# A nanobody against a WH1 domain-containing protein from Spirurina

Target sequence: MLNASENEILYSLLGHDCISLAAGVVQLLRADPHNARVWTRAHVGVVSLVKDYPKRSYFLRLYEIFKNKFVWEQMLYKNFRVSSTATCPNLLTFEGDECMYGLNFSDREEAINFKAHLDKRFEQEQKTGRCN

Starting nanobody, numbered sequentially: QVQLVESGGGLVQAGGSLRLSCAASRRTFSELAMAWFRQAPGKEREFVAKINYNGSYTTYGDSVKGRFTISRDNAEYLVYLQMDSLKPEDTAVYYCAASEGPRYRGGPEYFDYWGQGTQVTVSS

Predicted structure:
Amino acid sequence: MLNASENEILYSLLGHDCISLAAGVVQLLRADPHNARVWTRAHVGVVSLVKDYPKRSYFLRLYEIFKNKFVWEQMLYKNFRVSSTATCPNLLTFEGDECMYGLNFSDREEAINFKAHLDKRFEQEQKTGRCN
Amino acid sequence: QVQLVESGGGLVQAGGSLRLSCAASRRTFSELAMAWFRQAPGKEREFVAKINYNGSYTTYGDSVKGRFTISRDNAEYLVYLQMDSLKPEDTAVYYCAASEGPRYRGGPEYFDYWGQGTQVTVSS
Repeated sequence: MLNASENEILYSLLGHDCISLAAGVVQLLRADPHNARVWTRAHVGVVSLVKDYPKRSYFLRLYEIFKNKFVWEQMLYKNFRVSSTATCPNLLTFEGDECMYGLNFSDREEAINFKAHLDKRFEQEQKTGRCN
Repeated sequence: QVQLVESGGGLVQAGGSLRLSCAASRRTFSELAMAWFRQAPGKEREFVAKINYNGSYTTYGDSVKGRFTISRDNAEYLVYLQMDSLKPEDTAVYYCAASEGPRYRGGPEYFDYWGQGTQVTVSS
């Protein structure tokens, strides 16, 4: 869990007109596009599920909060969802713009809460989806 | 539904340059991944370049790396292909394509919308 100081830094980095719906400390892992069996660590920091009102979209945004820097983002595209396994519940994986990515959470409760928000967003999208 | 219209094709001598444009009809353009493909007579459609929704990631086919540059202007709903150091083997119909899912895969089956194409002819 982020402490109060860490949360204040995160909220400053989010900026106006953006809301963090969930956050956690992660290693951002990326797969080699030509060899999906290889993970490399791209960043370590705080990931946030961000509702960005000016862009009318949701994002995963990664911040190196002790360097006061935004370092990576992934837009939640149509039908975006994450996967996890029973043996590695703190690792949430998804298809990103460059490659497969993994959010490897350090704290189990952060991972559970983060996934719950993502799953809720996905379910809400399915209810308002394009079946008409 | 997204409509895509390519322009900027034409005849150019080897070593020359062209800039292709693709105009999109929909304000959700900034949610789309965009790509260029090309097809020469008697050949299969070939991946040329891809750009993600905000332009932070681009990738290129091996035959065009270092010579072609993809870019986008989300305010104007445009994607561009700057083609430098053109060769006769670059002669093809060039197609603009779009995907609603920002996927890293580059095959044509991963793109939902296609333009009608613009002809590029490179003379020797």

Every structure and binding outcome here is a computational estimate, and none has been measured.

## CDR3 and CDR1

We begin with G to T at position 106 of the nanobody. This mutant is predicted to bind more strongly than the starting design, so it becomes the template, our best design so far. Neither residue keeps a steady hold on the target, so contacts don't explain the gain.

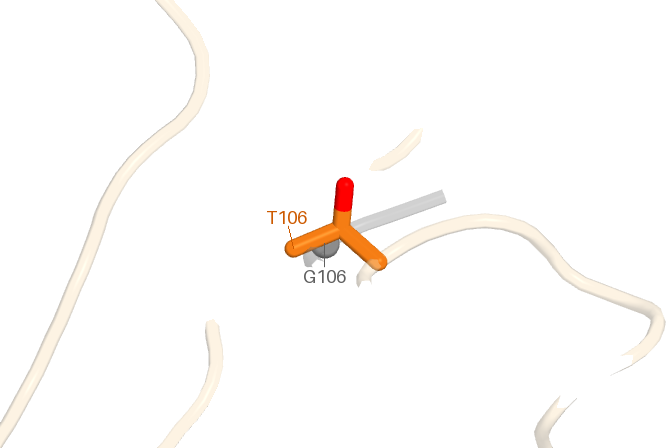
G to T at position 106, old side chain gray and new orange, with no target residue (blue in the close-ups) near enough to draw. These views use one predicted model apiece and draw its polar contacts as dashes; only those that persist from model to model count as bonds in the text.

With G to P at position 101, affinity will probably fall sharply. The glycine only grazes the target's Y77 and K78, and the mutant cannot be placed with confidence. Perhaps proline's ring forbids a backbone shape that CDR3 needs.

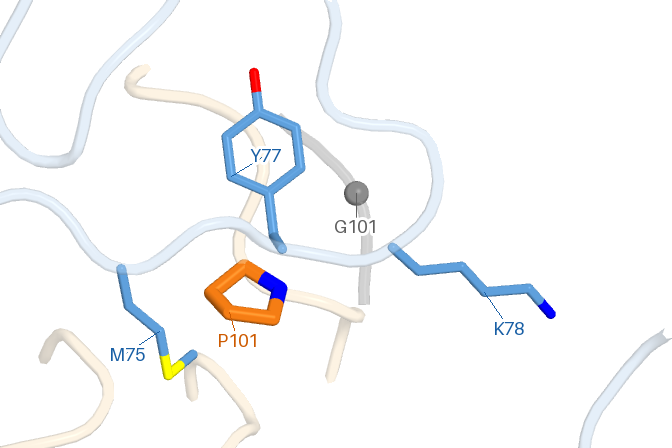
G to P at position 101, overlaid on the template's pose, with target M75, Y77 and K78.

Now E to R at position 31, in CDR1. The computed outcome is positive for binding, and this is our new template. Glutamate merely brushes the target's R56, S57 and M75. Arginine packs against M75 and hydrogen-bonds to S57 and the backbone of R56, so its reach and donor groups may matter more than its charge.

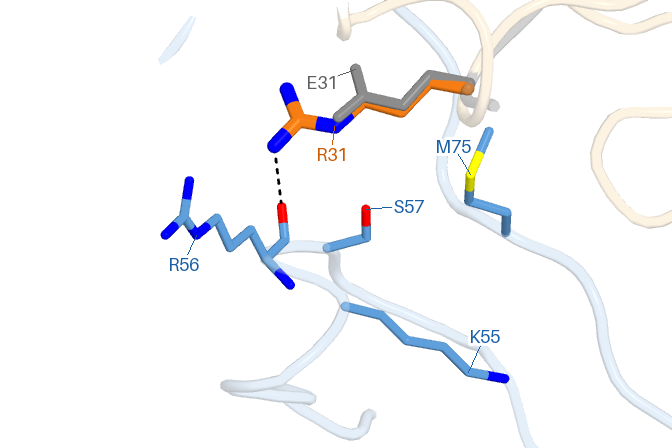
E to R at position 31, with target K55, R56, S57 and M75.

Back in CDR3, we try Y to H at position 104. The predicted verdict is detrimental. Tyrosine lies against the target's E95, E98, C99 and M100, while its backbone hydrogen-bonds to that of G96. Histidine keeps all this except M100, suggesting that the smaller ring covers too little.

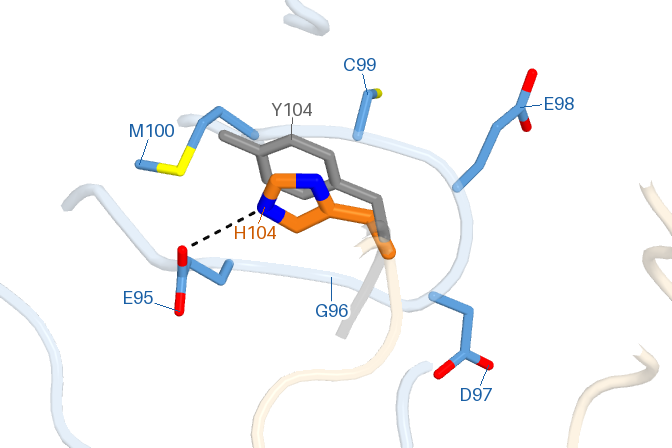
Y to H at position 104, with target E95 through M100.

Next comes G to L at position 101. Modelled binding trails far behind the template's. Leucine does pack against the target's Y77 and K78, but the nanobody's E100 loses its backbone hydrogen bond to K78, and its R27 leaves the like-charged target R56. The branched side chain may shift the pose.

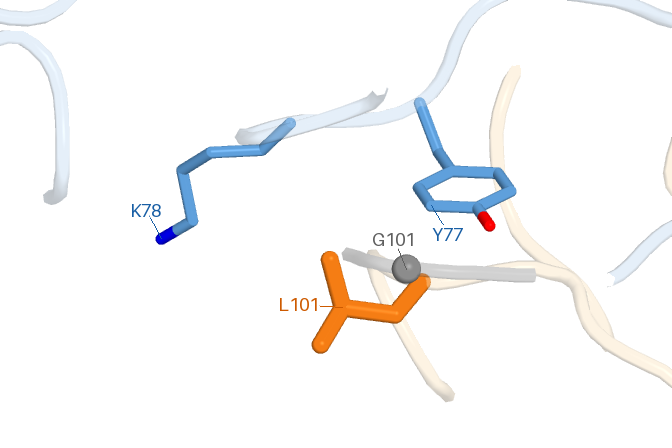
G to L at position 101, with target Y77 and K78.

## CDR2 and CDR3

Take Y to L at position 53, in CDR2. According to the prediction, this mutant binds far worse. Tyrosine rests on the target's F59 and M75 and hydrogen-bonds to E73. Leucine keeps only M75, and the nanobody's R27 again leaves R56. A hydrophobic side chain alone seems insufficient here.

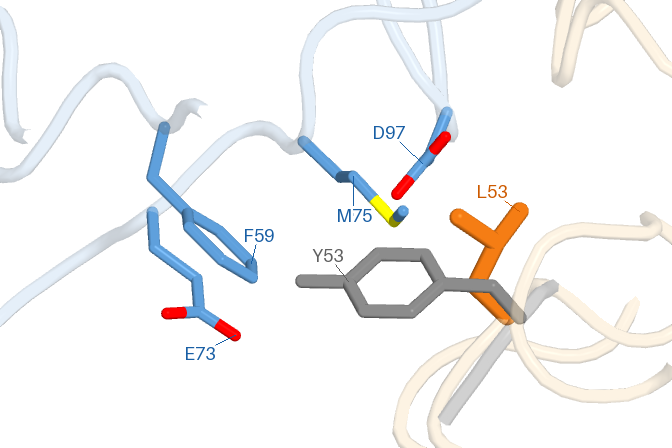
Y to L at position 53, with target F59, E73, M75 and D97.

We assess Y to N at position 104, and expect weaker binding than the template's. Of tyrosine's target contacts, asparagine retains only E98, losing even the backbone bond to G96. The nanobody's Y57 gains a hydrogen bond to the target's Y101, apparently too little to replace a broad ring.

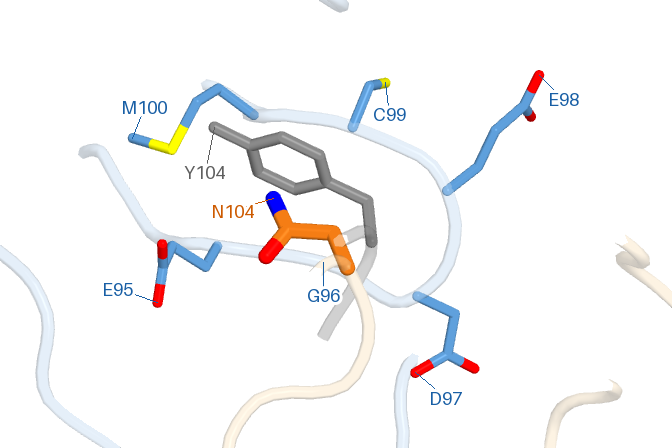
Y to N at position 104, with target E95 through M100.

Now we combine K to Y at position 50, N to Q at position 52 and P to L at position 102. Affinity will probably drop steeply. In the template, N52 packs against and hydrogen-bonds to the target's D97, while K50 and P102 only skim D97 and Y77, respectively. The mutant yields no reliable pose, and we cannot single out a cause.

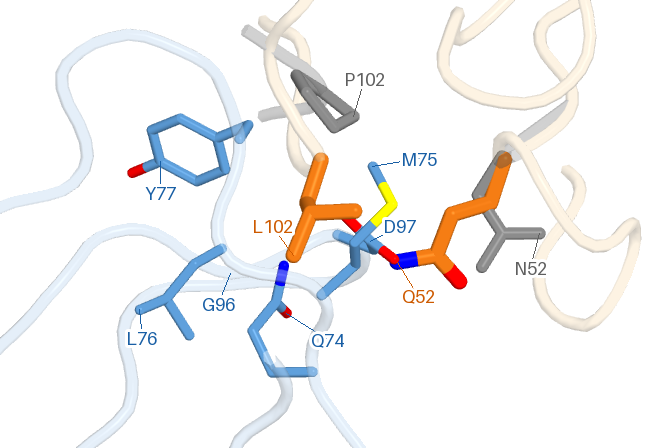
P to L at position 102 and N to Q at position 52, overlaid on the template's pose, with target Q74 through Y77, G96 and D97.

For Y to F at position 53, the computed outcome is negative. The ring still sits on the target's F59 and M75, but without a hydroxyl it cannot hydrogen-bond to E73. This costs less than leucine does, so we infer that ring and hydroxyl both contribute.

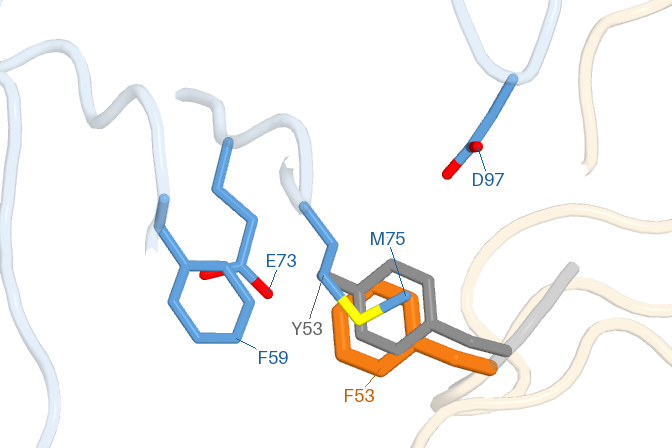
Y to F at position 53, with target F59, E73, M75 and D97.

The next mutant carries G to N at position 101, Y to F at position 104 and R to Y at position 105. The predicted verdict is beneficial, and all three enter the template. N101 packs against the target's Y77, F104 preserves tyrosine's contacts, and Y105 stays against E95, with a hydrogen bond replacing the salt bridge. No single substitution can take the credit. Notice that the nanobody's E100 loses its backbone bond to K78 here too, so that loss alone is unlikely to explain the result with leucine at 101.

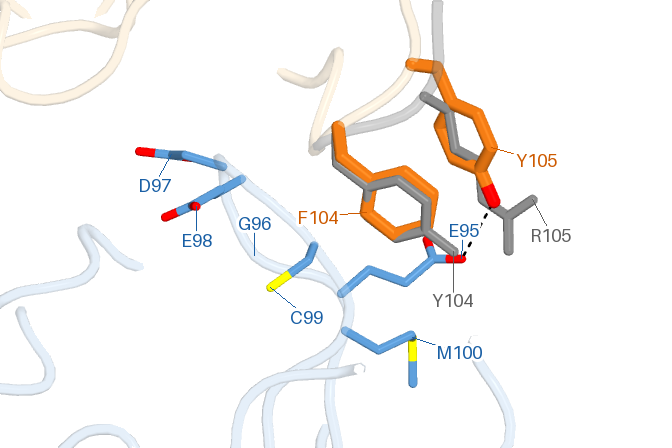
Y to F at position 104 and R to Y at position 105, with target E95 through M100.

## The loops facing target residues 95 to 100

Consider R to I at position 31, N to I at position 52 and F to V at position 104. Modelled binding falls well short of the template's. I31 touches the target's M75, as arginine does in the current template. I52 stays against D97 but cannot hydrogen-bond to it, and the nanobody's Y57 slips off D97. V104 keeps E98 and C99 but gives up E95, M100 and the bond to G96. Any of these losses could contribute.

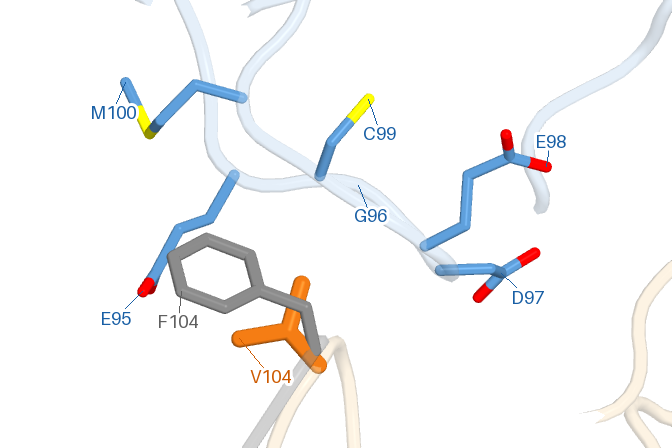
F to V at position 104, with target E95 through M100.

Then we have Y to K at position 57, in CDR2. The prediction has this mutant binding much worse. Tyrosine spans the target's D97 and E98, whereas lysine reaches only E98, forming a salt bridge. The nanobody's E100 and N101 also gain contact with the target's K78. Even so, a flexible charged chain seems a poor replacement for the ring.

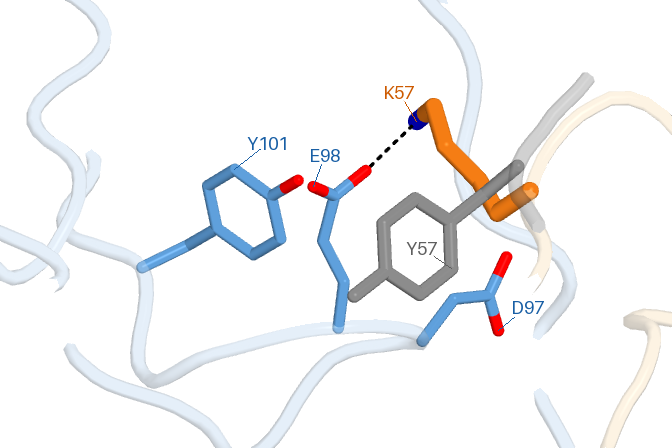
Y to K at position 57, with target D97, E98 and Y101.

We assess P to A at position 102, and expect stronger binding, so alanine joins the template. Neither residue has a steady target contact here. Elsewhere, though, the nanobody's Y53 settles against the target's D97, and its E100 packs against K78 and regains their backbone bond. Removing proline may let the loop seat better.

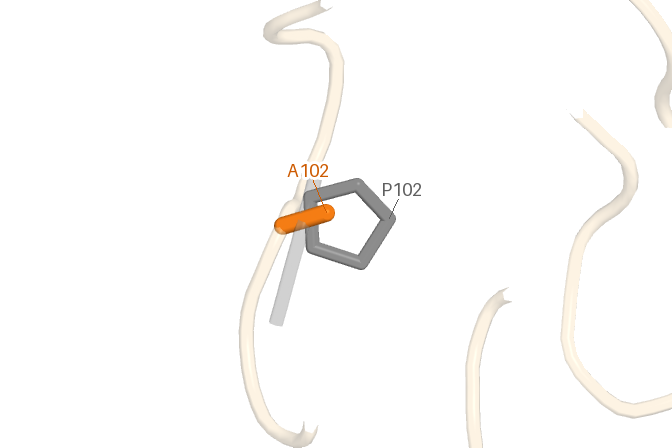
P to A at position 102, with no target residue near enough to draw.

With F to Y at position 104, affinity will probably stay about where it is, and we keep phenylalanine. Tyrosine makes the same contacts and adds a hydrogen bond to the target's E95. The ring, then, appears to matter more than the hydroxyl.

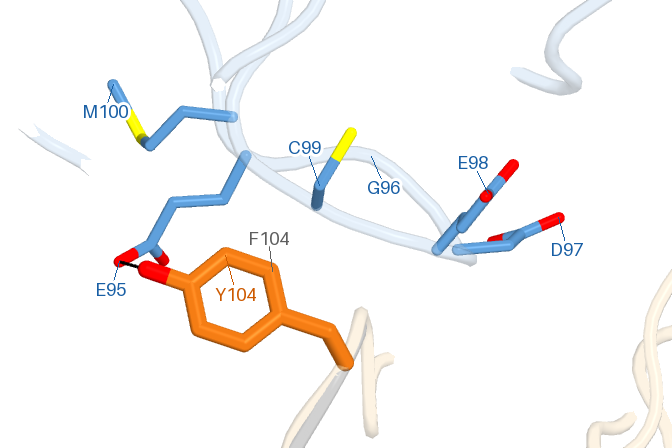
F to Y at position 104, with target E95 through M100.

Now take Y to I at position 53, R to L at position 103 and F to L at position 104. The computed outcome is strongly negative, and no dependable pose emerges. The substitutions remove both aromatic rings, along with an arginine that packs against the target's Y77 and forms a salt bridge with E95. We cannot separate their effects.

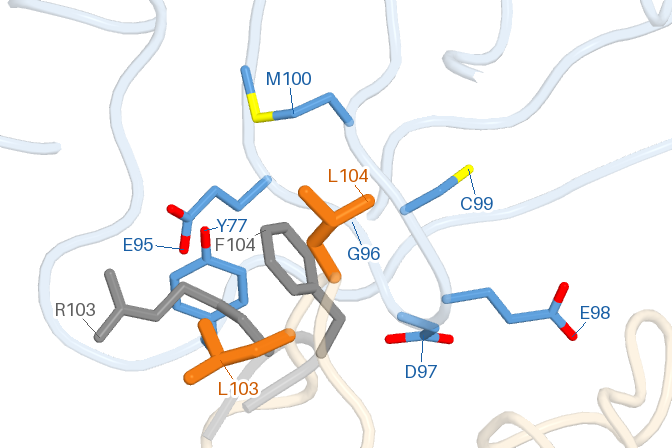
F to L at position 104 and R to L at position 103, with target Y77 and E95 through M100.

For Y to D at position 57, the predicted verdict is highly detrimental. Packing against the target's D97 and E98 gives way to a negative charge beside E98, and the nanobody's N101 loses touch with K78. Repulsion may contribute, but since lysine also fares badly, the missing ring is the likelier common cause.

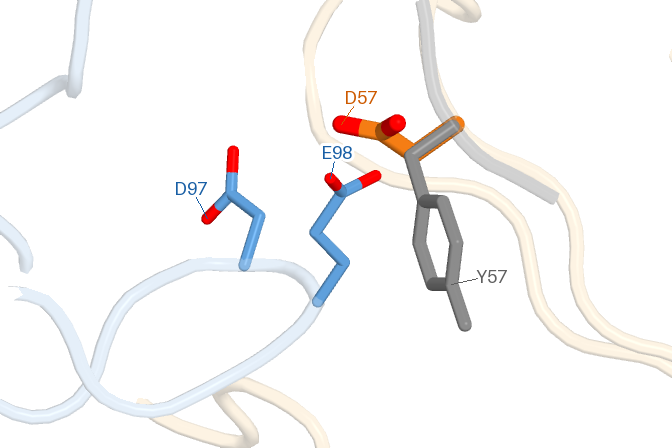
Y to D at position 57, with target D97 and E98.

## The whole interface

The best design carries R31, N101, A102, F104, Y105 and T106. It has a confidently modelled interface and is predicted to bind far better than the starting nanobody.

Its sequence: QVQLVESGGGLVQAGGSLRLSCAASRRTFSRLAMAWFRQAPGKEREFVAKINYNGSYTTYGDSVKGRFTISRDNAEYLVYLQMDSLKPEDTAVYYCAASENARFYTGPEYFDYWGQGTQVTVSS

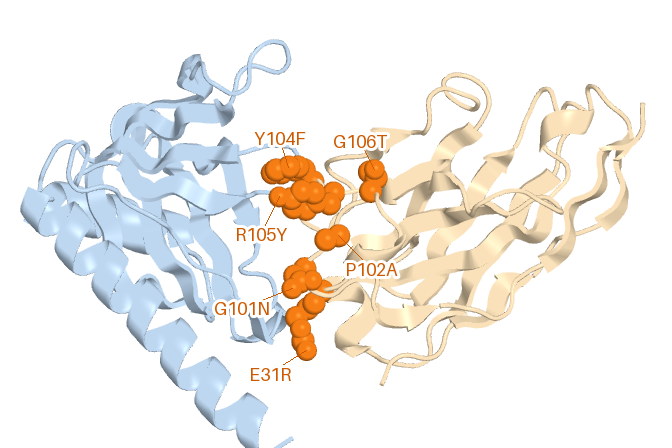
The final complex, target pale blue and nanobody pale orange, with side chains that differ from the start as orange spheres.

So what does this target want? The predictions favor aromatic side chains at binder positions 53, 57 and 104. Tyrosine suits 53, covering the target's F59 and M75 and hydrogen-bonding to E73. It also suits 57, across D97 and E98. At 104, phenylalanine or tyrosine covers E95 and E98 through M100.

Around these, the favored design pairs binder N52 with target D97, N54 with E73, E100 with K78, and R103 and Y105 with E95, though none of these is tested alone. The predictions also prefer arginine to glutamate at 31, alanine to proline at 102 and threonine to glycine at 106, and they accommodate asparagine at 101. They argue against proline or leucine at 101, and against trading those rings for smaller or charged side chains, even where a salt bridge is on offer.